Q: How can a binder cover a site where greasy side chains lie among charged arginines and exposed backbone? The target is the microcin J25-processing protein McjB C-terminal domain-containing protein from Frankiaceae.

Its sequence: MVAVPVVAVARGLTRLPPRRLRRVMEMLAAGTRPAGYGQTLAAMEAVTAVSRTCRGQAGCLPRAVATALFCRVSGRWPTWRTGVRVAGSFAAHAWVEADGLTVGESFPPDAFRPVITVRSRPRGRVRSR

The starting minibinder, of 67 residues: MKKEKLYKELNKIFKEYKKKGKDKDKAFEKKMKNYLKKLKKAKIPDKDEQFGWVFGVQLMIFYKLEN

Structure prediction before any mutation:
């Protein structure tokens, strides 16, 4: 089942510091087309079905990474974000968006200030030296 | 150290520096880096939760320094 190895890789990637994780996710988003909402939600359901870590509230980072990786298998990529809450008590969160909508999360749109955003990048885009 | 105590300490650091200007970023960074060392050594049963928490603290340091 594709979801099991995807979750395993995602859990390894969550050990990386933000700058390195951003670079890895940017490399993975290269050569992809945007994932649609239904596809992204199905990917999230697949990864949470096989992983208790991805189902929990504390598992938002591996869930978001695994969901993006699952879409990548089909050449697709949802917008992947991490962000922080600066009002009130400290919080950080990771999530995915598709078709301009947050997928599978219940927080209001302004709950977190995005810090890292990785969008899909279609192939043939770059011809730099 | 218990998770609740670690979170209270984090919010104390965060609250102390939330409204300070950019000239306080060195002090914030130092306190958060010291906190990060403590968090990495903590005996938290769910290791994935611990890694996520570590990432969140690192992300806040990154955010504050980039403003």
């Amino acid at each position: 089942m594709v979801a099991v190895p995807v979750v395993a890789v995602a859990r390894g990637l969550t050990r990386l510091p933000p700058r390195r994780l951003r670079r890895v996710m940017e490399m993975l988003a290269a050569g992809t087309r945007p994932a649609g909402y239904g596809q992204t939600l199905a990917a999230m359901e697949a990864v949470t079905a096989v992983s208790r870590t991805c189902r929990g509230q504390a598992g938002c980072l591996p869930r978001a990474v695994a969901t993006a990786l699952f879409c990548r298998v089909s050449g697709r990529w949802p917008t992947w974000r991490t962000g922080v809450r600066v009002a009130g008590s400290f919080a950080a969160h990771a999530w995915v968006e598709a078709d301009g909508l947050t997928v599978g999360e219940s927080f209001p749109p302004d709950a977190f200030r995005p810090v890292i955003t990785v969008r899909s990048r279609p192939r043939g885009r770059v011809r730099s030296r | 150290m218990k998770k609740e105590k670690l979170y209270k300490e984090l919010n104390k650091i965060f609250k102390e520096y939330k409204k300070k200007g950019k000239d306080k970023d060195k002090a914030f960074e130092k306190k958060m880096k010291n906190y990060l060392k403590k968090l990495k050594k903590a005996k938290i049963p769910d290791k994935d939760e611990q890694f996520g928490w570590v990432f969140g603290v690192q992300l806040m340091i990154f955010y504050k320094l980039e403003n």

A: It must bury hydrophobic surface without stranding polar groups. Each candidate edits the incumbent, the best binder so far. All structures and outcomes here are computed, not measured.

Q: With phenylalanine in place of Tyr7, isoleucine in place of Phe14 and proline in place of Phe51, would the binder hold more firmly?

A: No, far less firmly, by prediction. The originals meet the target's Phe90 loop and Arg15. No reliable pose emerges, though proline may disrupt the binder's third helix.

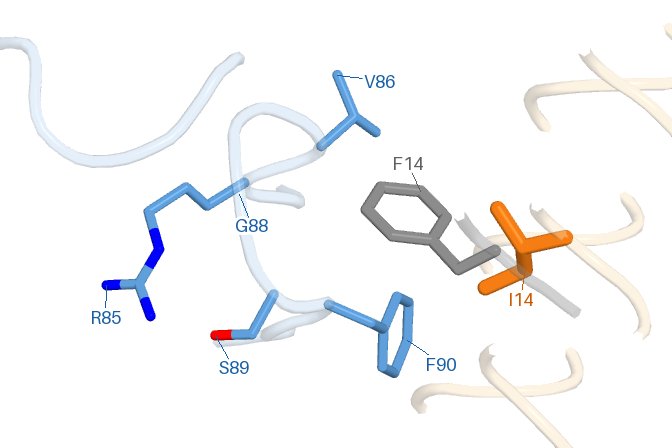
Isoleucine (orange) in place of Phe14 (gray), with target Val86, Ser89 and Phe90 (blue). Dashes in these pictures mark polar contacts in a single prediction; the text follows the consensus of the predictions, so the two can differ.

Q: Is binding lower or higher with glutamine in place of Phe51 and leucine in place of both Gly56 and Met60?

A: Predicted binding is lower. The leucines reach target Ala91 through His93, but binder Phe14 and Lys18 lose loop contacts, perhaps through crowding.

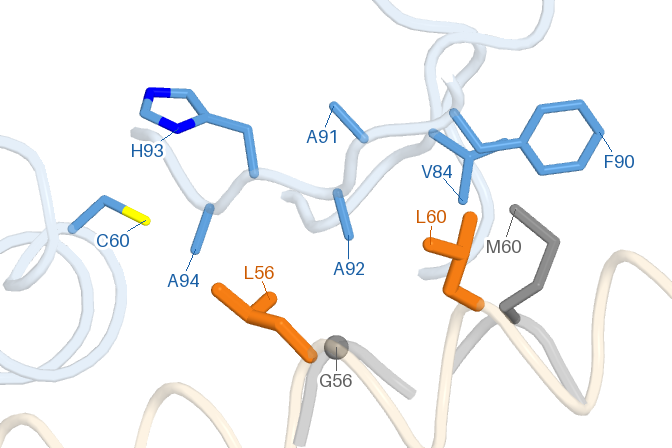
Leucines in place of Met60 and Gly56, with target Phe90 through His93.

Q: Does binding go down with arginine in place of Asp48, isoleucine in place of Phe55 and threonine in place of Leu59?

A: Yes, the predicted drop is large, and the pose uncertain. Arginine may repel target Arg11, formerly a salt-bridge partner, while the smaller side chains probably underfill the patch around target Pro18.

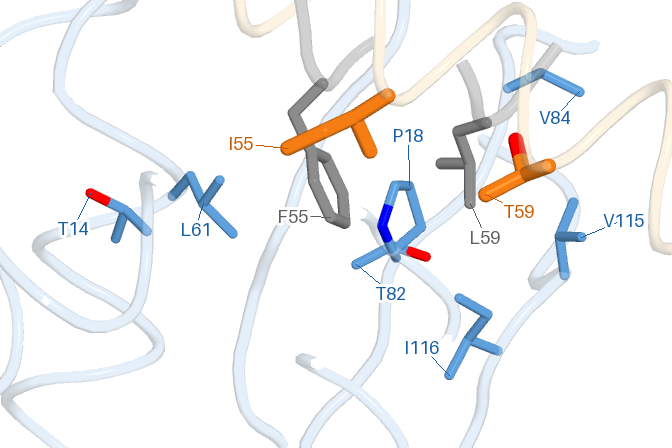
Threonine in place of Leu59 and isoleucine in place of Phe55, with target Pro18 and Leu61.

Q: Would leucine in place of Lys18, glutamate in place of Phe51 and methionine in place of both Gly56 and Val57 tighten the hold?

A: No, the modelled hold is far weaker. Leucine cannot make lysine's hydrogen bond to target Gly88, but without a dependable pose the cause stays open.

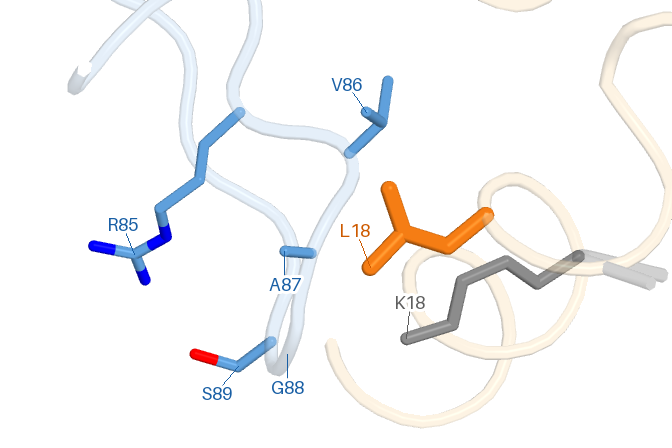
Leucine in place of Lys18, overlaid on the incumbent's pose, with target Gly88.

Q: Is binding lower or higher with glycine in place of Phe51, leucine in place of Val57, histidine in place of Leu59 and tryptophan in place of Tyr63?

A: Much lower, as computed, with no trustworthy placement. Polar histidine may suit target Val115 and Ile116 less than leucine does.

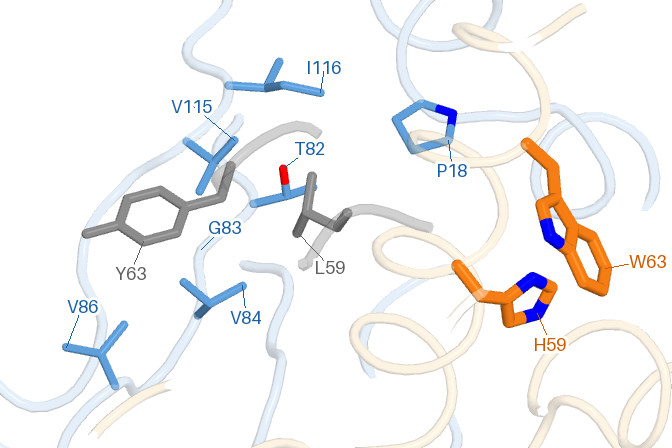
Histidine in place of Leu59 and tryptophan in place of Tyr63, overlaid on the incumbent's pose, with target Val84 and Val115.

Q: Does binding fall with histidine in place of Phe14, glutamate in place of Asp48 and tyrosine in place of both Gly56 and Phe62?

A: Yes, predicted binding falls. The binder shifts, losing its salt bridge to target Arg11 and its hydrogen bonds to target Phe90's backbone.

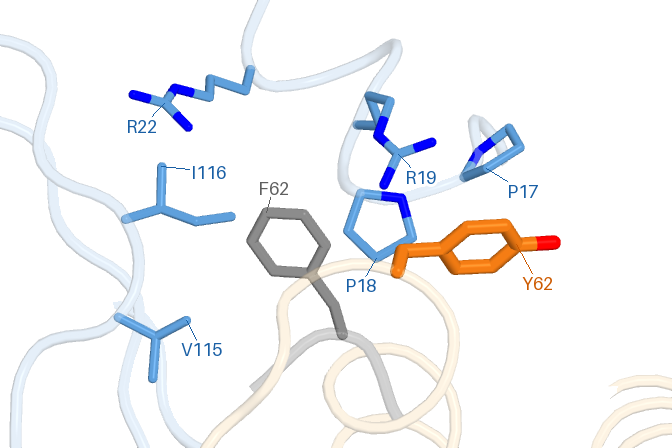
Tyrosine in place of Phe62, with target Pro18 and Arg19.

Q: With leucine in place of both Phe51 and Gly52, and tyrosine in place of Phe62, would it hold more firmly?

A: Yes, far more firmly in prediction, making this the incumbent. Leu52 rests against target Cys60 and Ala92, where glycine offers no lasting contact. Leu51 largely releases target Arg15, and Tyr62 stays against target Arg19. Filling empty space plausibly helps, though no edit is isolated.

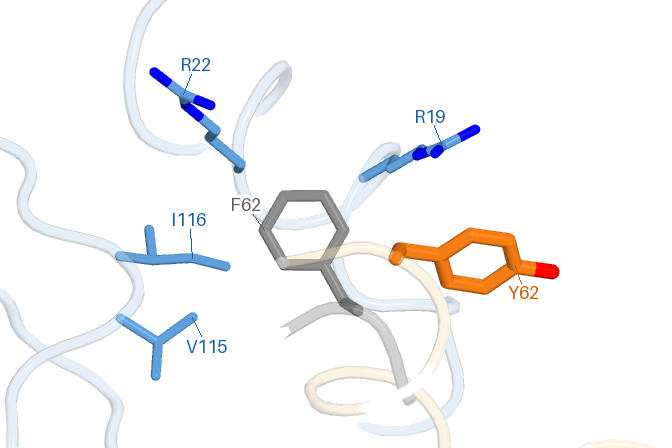
Tyrosine in place of Phe62, with target Arg19, Arg22 and Val115.

Q: Is binding lower or higher with serine in place of Leu59, glutamine in place of Tyr62 and lysine in place of Asn67?

A: Much lower, as modelled. Serine only grazes target Pro18 and Val115, probably leaving a hollow, and position 67 loses its hydrogen bond to target Arg113.

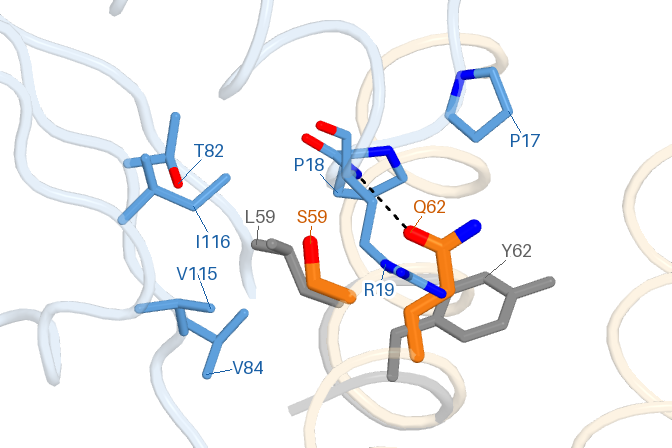
Serine in place of Leu59 and glutamine in place of Tyr62, with target Pro18, Arg19 and Val115.

Q: Does binding drop with isoleucine in place of Leu10, phenylalanine in place of Met60 and glutamate in place of both Gln58 and Tyr62?

A: Yes, it is predicted to drop. Glu62 hydrogen-bonds to target Arg19's backbone, but Phe60 abandons target Val84 and Phe90, and Glu58 leaves target Pro17. Lost packing may outweigh the gains.

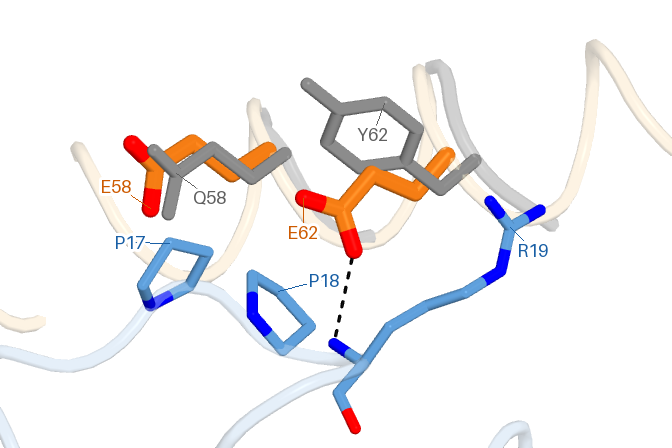
Glutamates in place of Tyr62 and Gln58, with target Pro17 through Arg19.

Q: Would glutamate in place of both Asp48 and Leu65, phenylalanine in place of Leu52 and proline in place of Phe55 strengthen the hold?

A: No, the computed hold is far weaker, and the pose unresolved. Proline removes the ring lying against target Leu21 and Leu61 and may kink the helix.

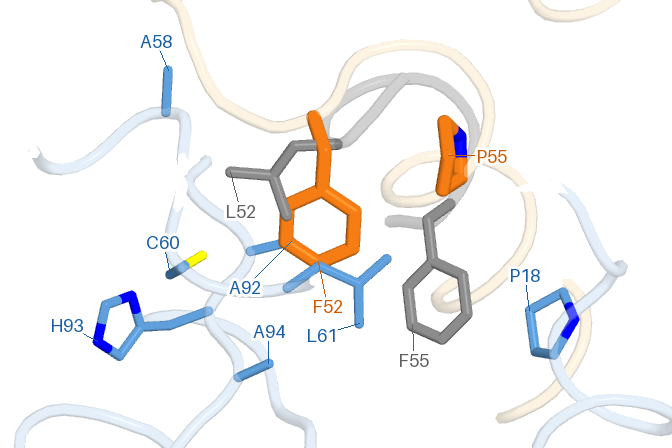
Phenylalanine in place of Leu52 and proline in place of Phe55, with target Cys60 and Leu61.

Q: Is binding lower or higher with glutamate in place of Lys12, leucine in place of both Phe28 and Trp53, and aspartate in place of Tyr63?

A: Higher, by prediction, so this becomes the incumbent. Asp63 still touches target Val115 and forms a salt bridge with target Arg113, which binder Tyr17 now hydrogen-bonds. Charge pairing is a plausible cause, but the other edits, despite little target contact, could contribute.

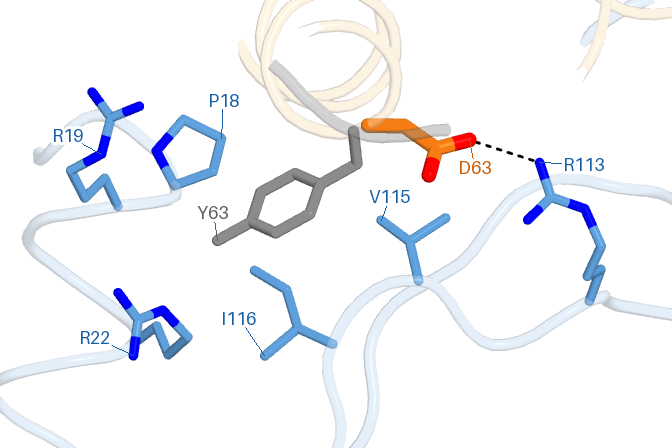
Aspartate in place of Tyr63, with target Arg113 and Val115.

Q: Does binding decline with tyrosine in place of Asn11, threonine in place of Leu59, valine in place of Met60 and isoleucine in place of Tyr62?

A: Yes, predicted binding declines steeply. Hydrogen bonds from Asn11 to target Phe90 and Tyr62 to target Arg22 disappear, and the smaller Thr59 reaches only target Val115.

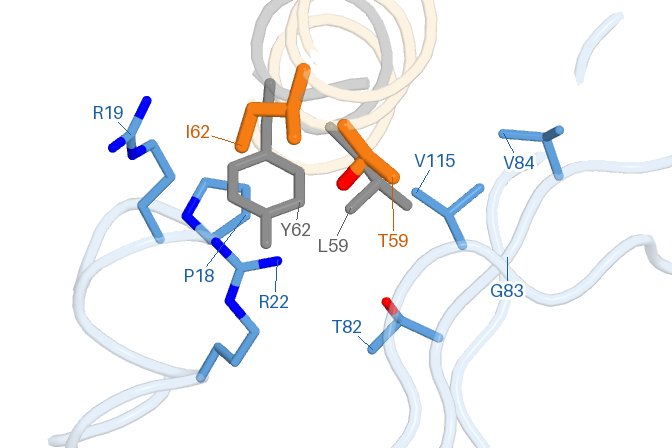
Threonine in place of Leu59 and isoleucine in place of Tyr62, with target Pro18, Arg22 and Val115.

Q: With aspartate in place of both Phe14 and Glu66, glutamine in place of Lys18 and isoleucine in place of Phe55, would it grip better?

A: No, the expected grip is far weaker. Ile55 keeps only target Leu61, Asp14 only target Phe90, and Asp66 seems too short to retain the salt bridge with target Arg19.

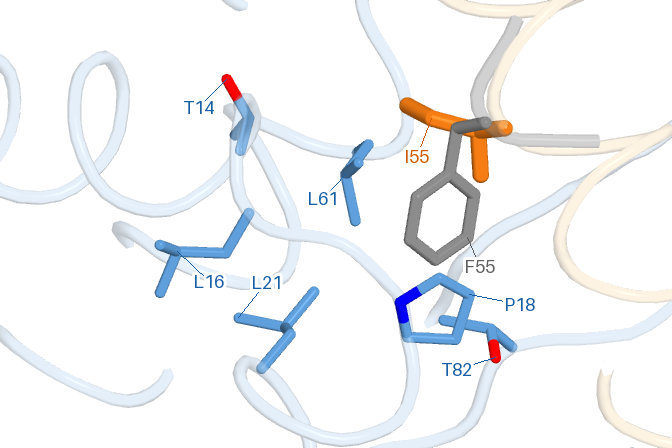
Isoleucine in place of Phe55, with target Pro18, Leu21 and Leu61.

Q: Is binding lower or higher with isoleucine in place of Tyr17, arginine in place of Glu49, methionine in place of Leu52 and leucine in place of Asp63?

A: Far lower, as computed. No pose is reliable, but removing target Arg113's polar partners at 17 and 63 may contribute.

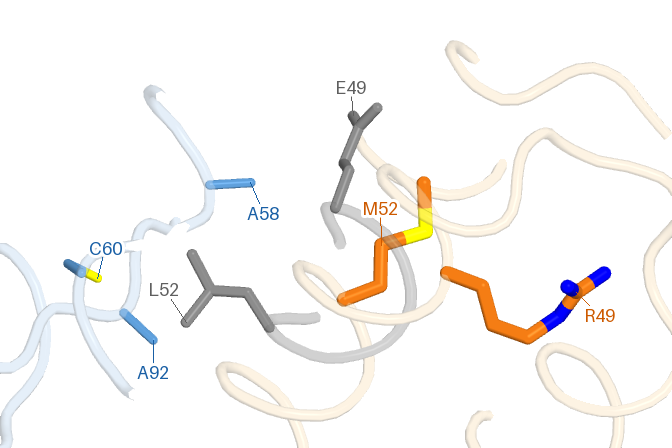
Methionine in place of Leu52 and arginine in place of Glu49, overlaid on the incumbent's pose, with target Ala58 and Cys60.

Q: Does binding go down with serine in place of Lys2, asparagine in place of Ala27, isoleucine in place of Val54 and methionine in place of Glu66?

A: No, predicted binding stays about level, and the incumbent remains. The first three lie outside the interface. Met66 loses the salt bridge to target Arg19, suggesting it is dispensable.

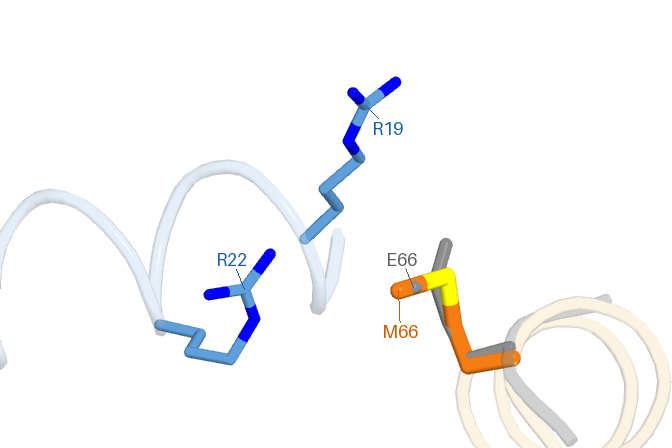
Methionine in place of Glu66, with target Arg19 and Arg22.

Q: Would arginine in place of Lys18, leucine in place of Val57, asparagine in place of Asp63 and phenylalanine in place of Glu66 give a firmer hold?

A: No, a far looser one is predicted. Arg18 adds loop contacts, but target Arg113 loses its links to binder positions 63 and 17. That may matter more than the salt bridge lost at 66.

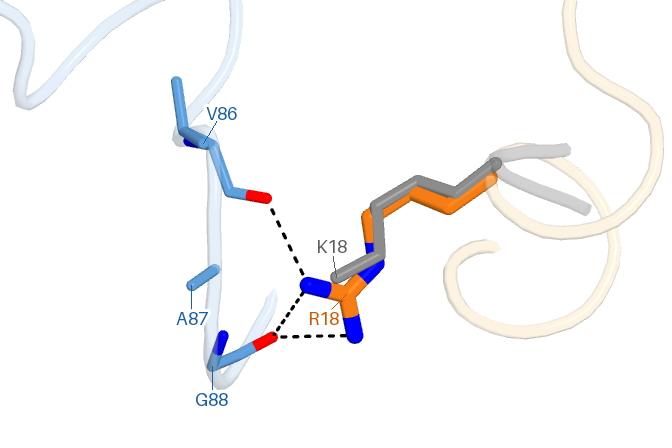
Arginine in place of Lys18, with target Val86 through Gly88.

Q: Which design is best overall?

A: The one carrying Leu51, Leu52 and Tyr62, then Glu12, Leu28, Leu53 and Asp63. It is predicted to bind far better than the start.

Its sequence: MKKEKLYKELNEIFKEYKKKGKDKDKALEKKMKNYLKKLKKAKIPDKDEQLLLVFGVQLMIYDKLEN

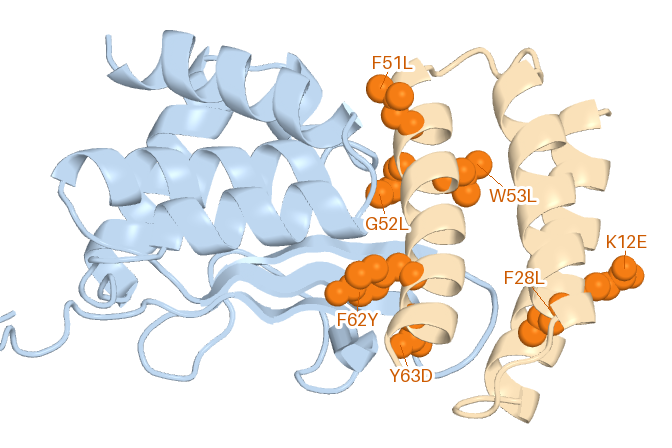
The final complex, target pale blue and binder pale orange, with changed side chains as orange spheres.

Q: What does this target want from a binder?

A: The predictions favor a hydrophobic third-helix face: Leu52 against target Cys60 and Ala92, with aromatic Phe55, Leu59 and Tyr62 around target Pro18. At the target's Phe90 loop, they favor packing from binder Leu10, Phe14 and Met60, plus hydrogen bonds from Asn11 and Lys18. Acidic Asp63 and polar Tyr17 suit target Arg113.

They disfavor helix prolines, smaller or polar side chains at 14, 55 and 59, bulk at 56, and losing the charge at 63. Since the edits come in groups, each preference remains an inference.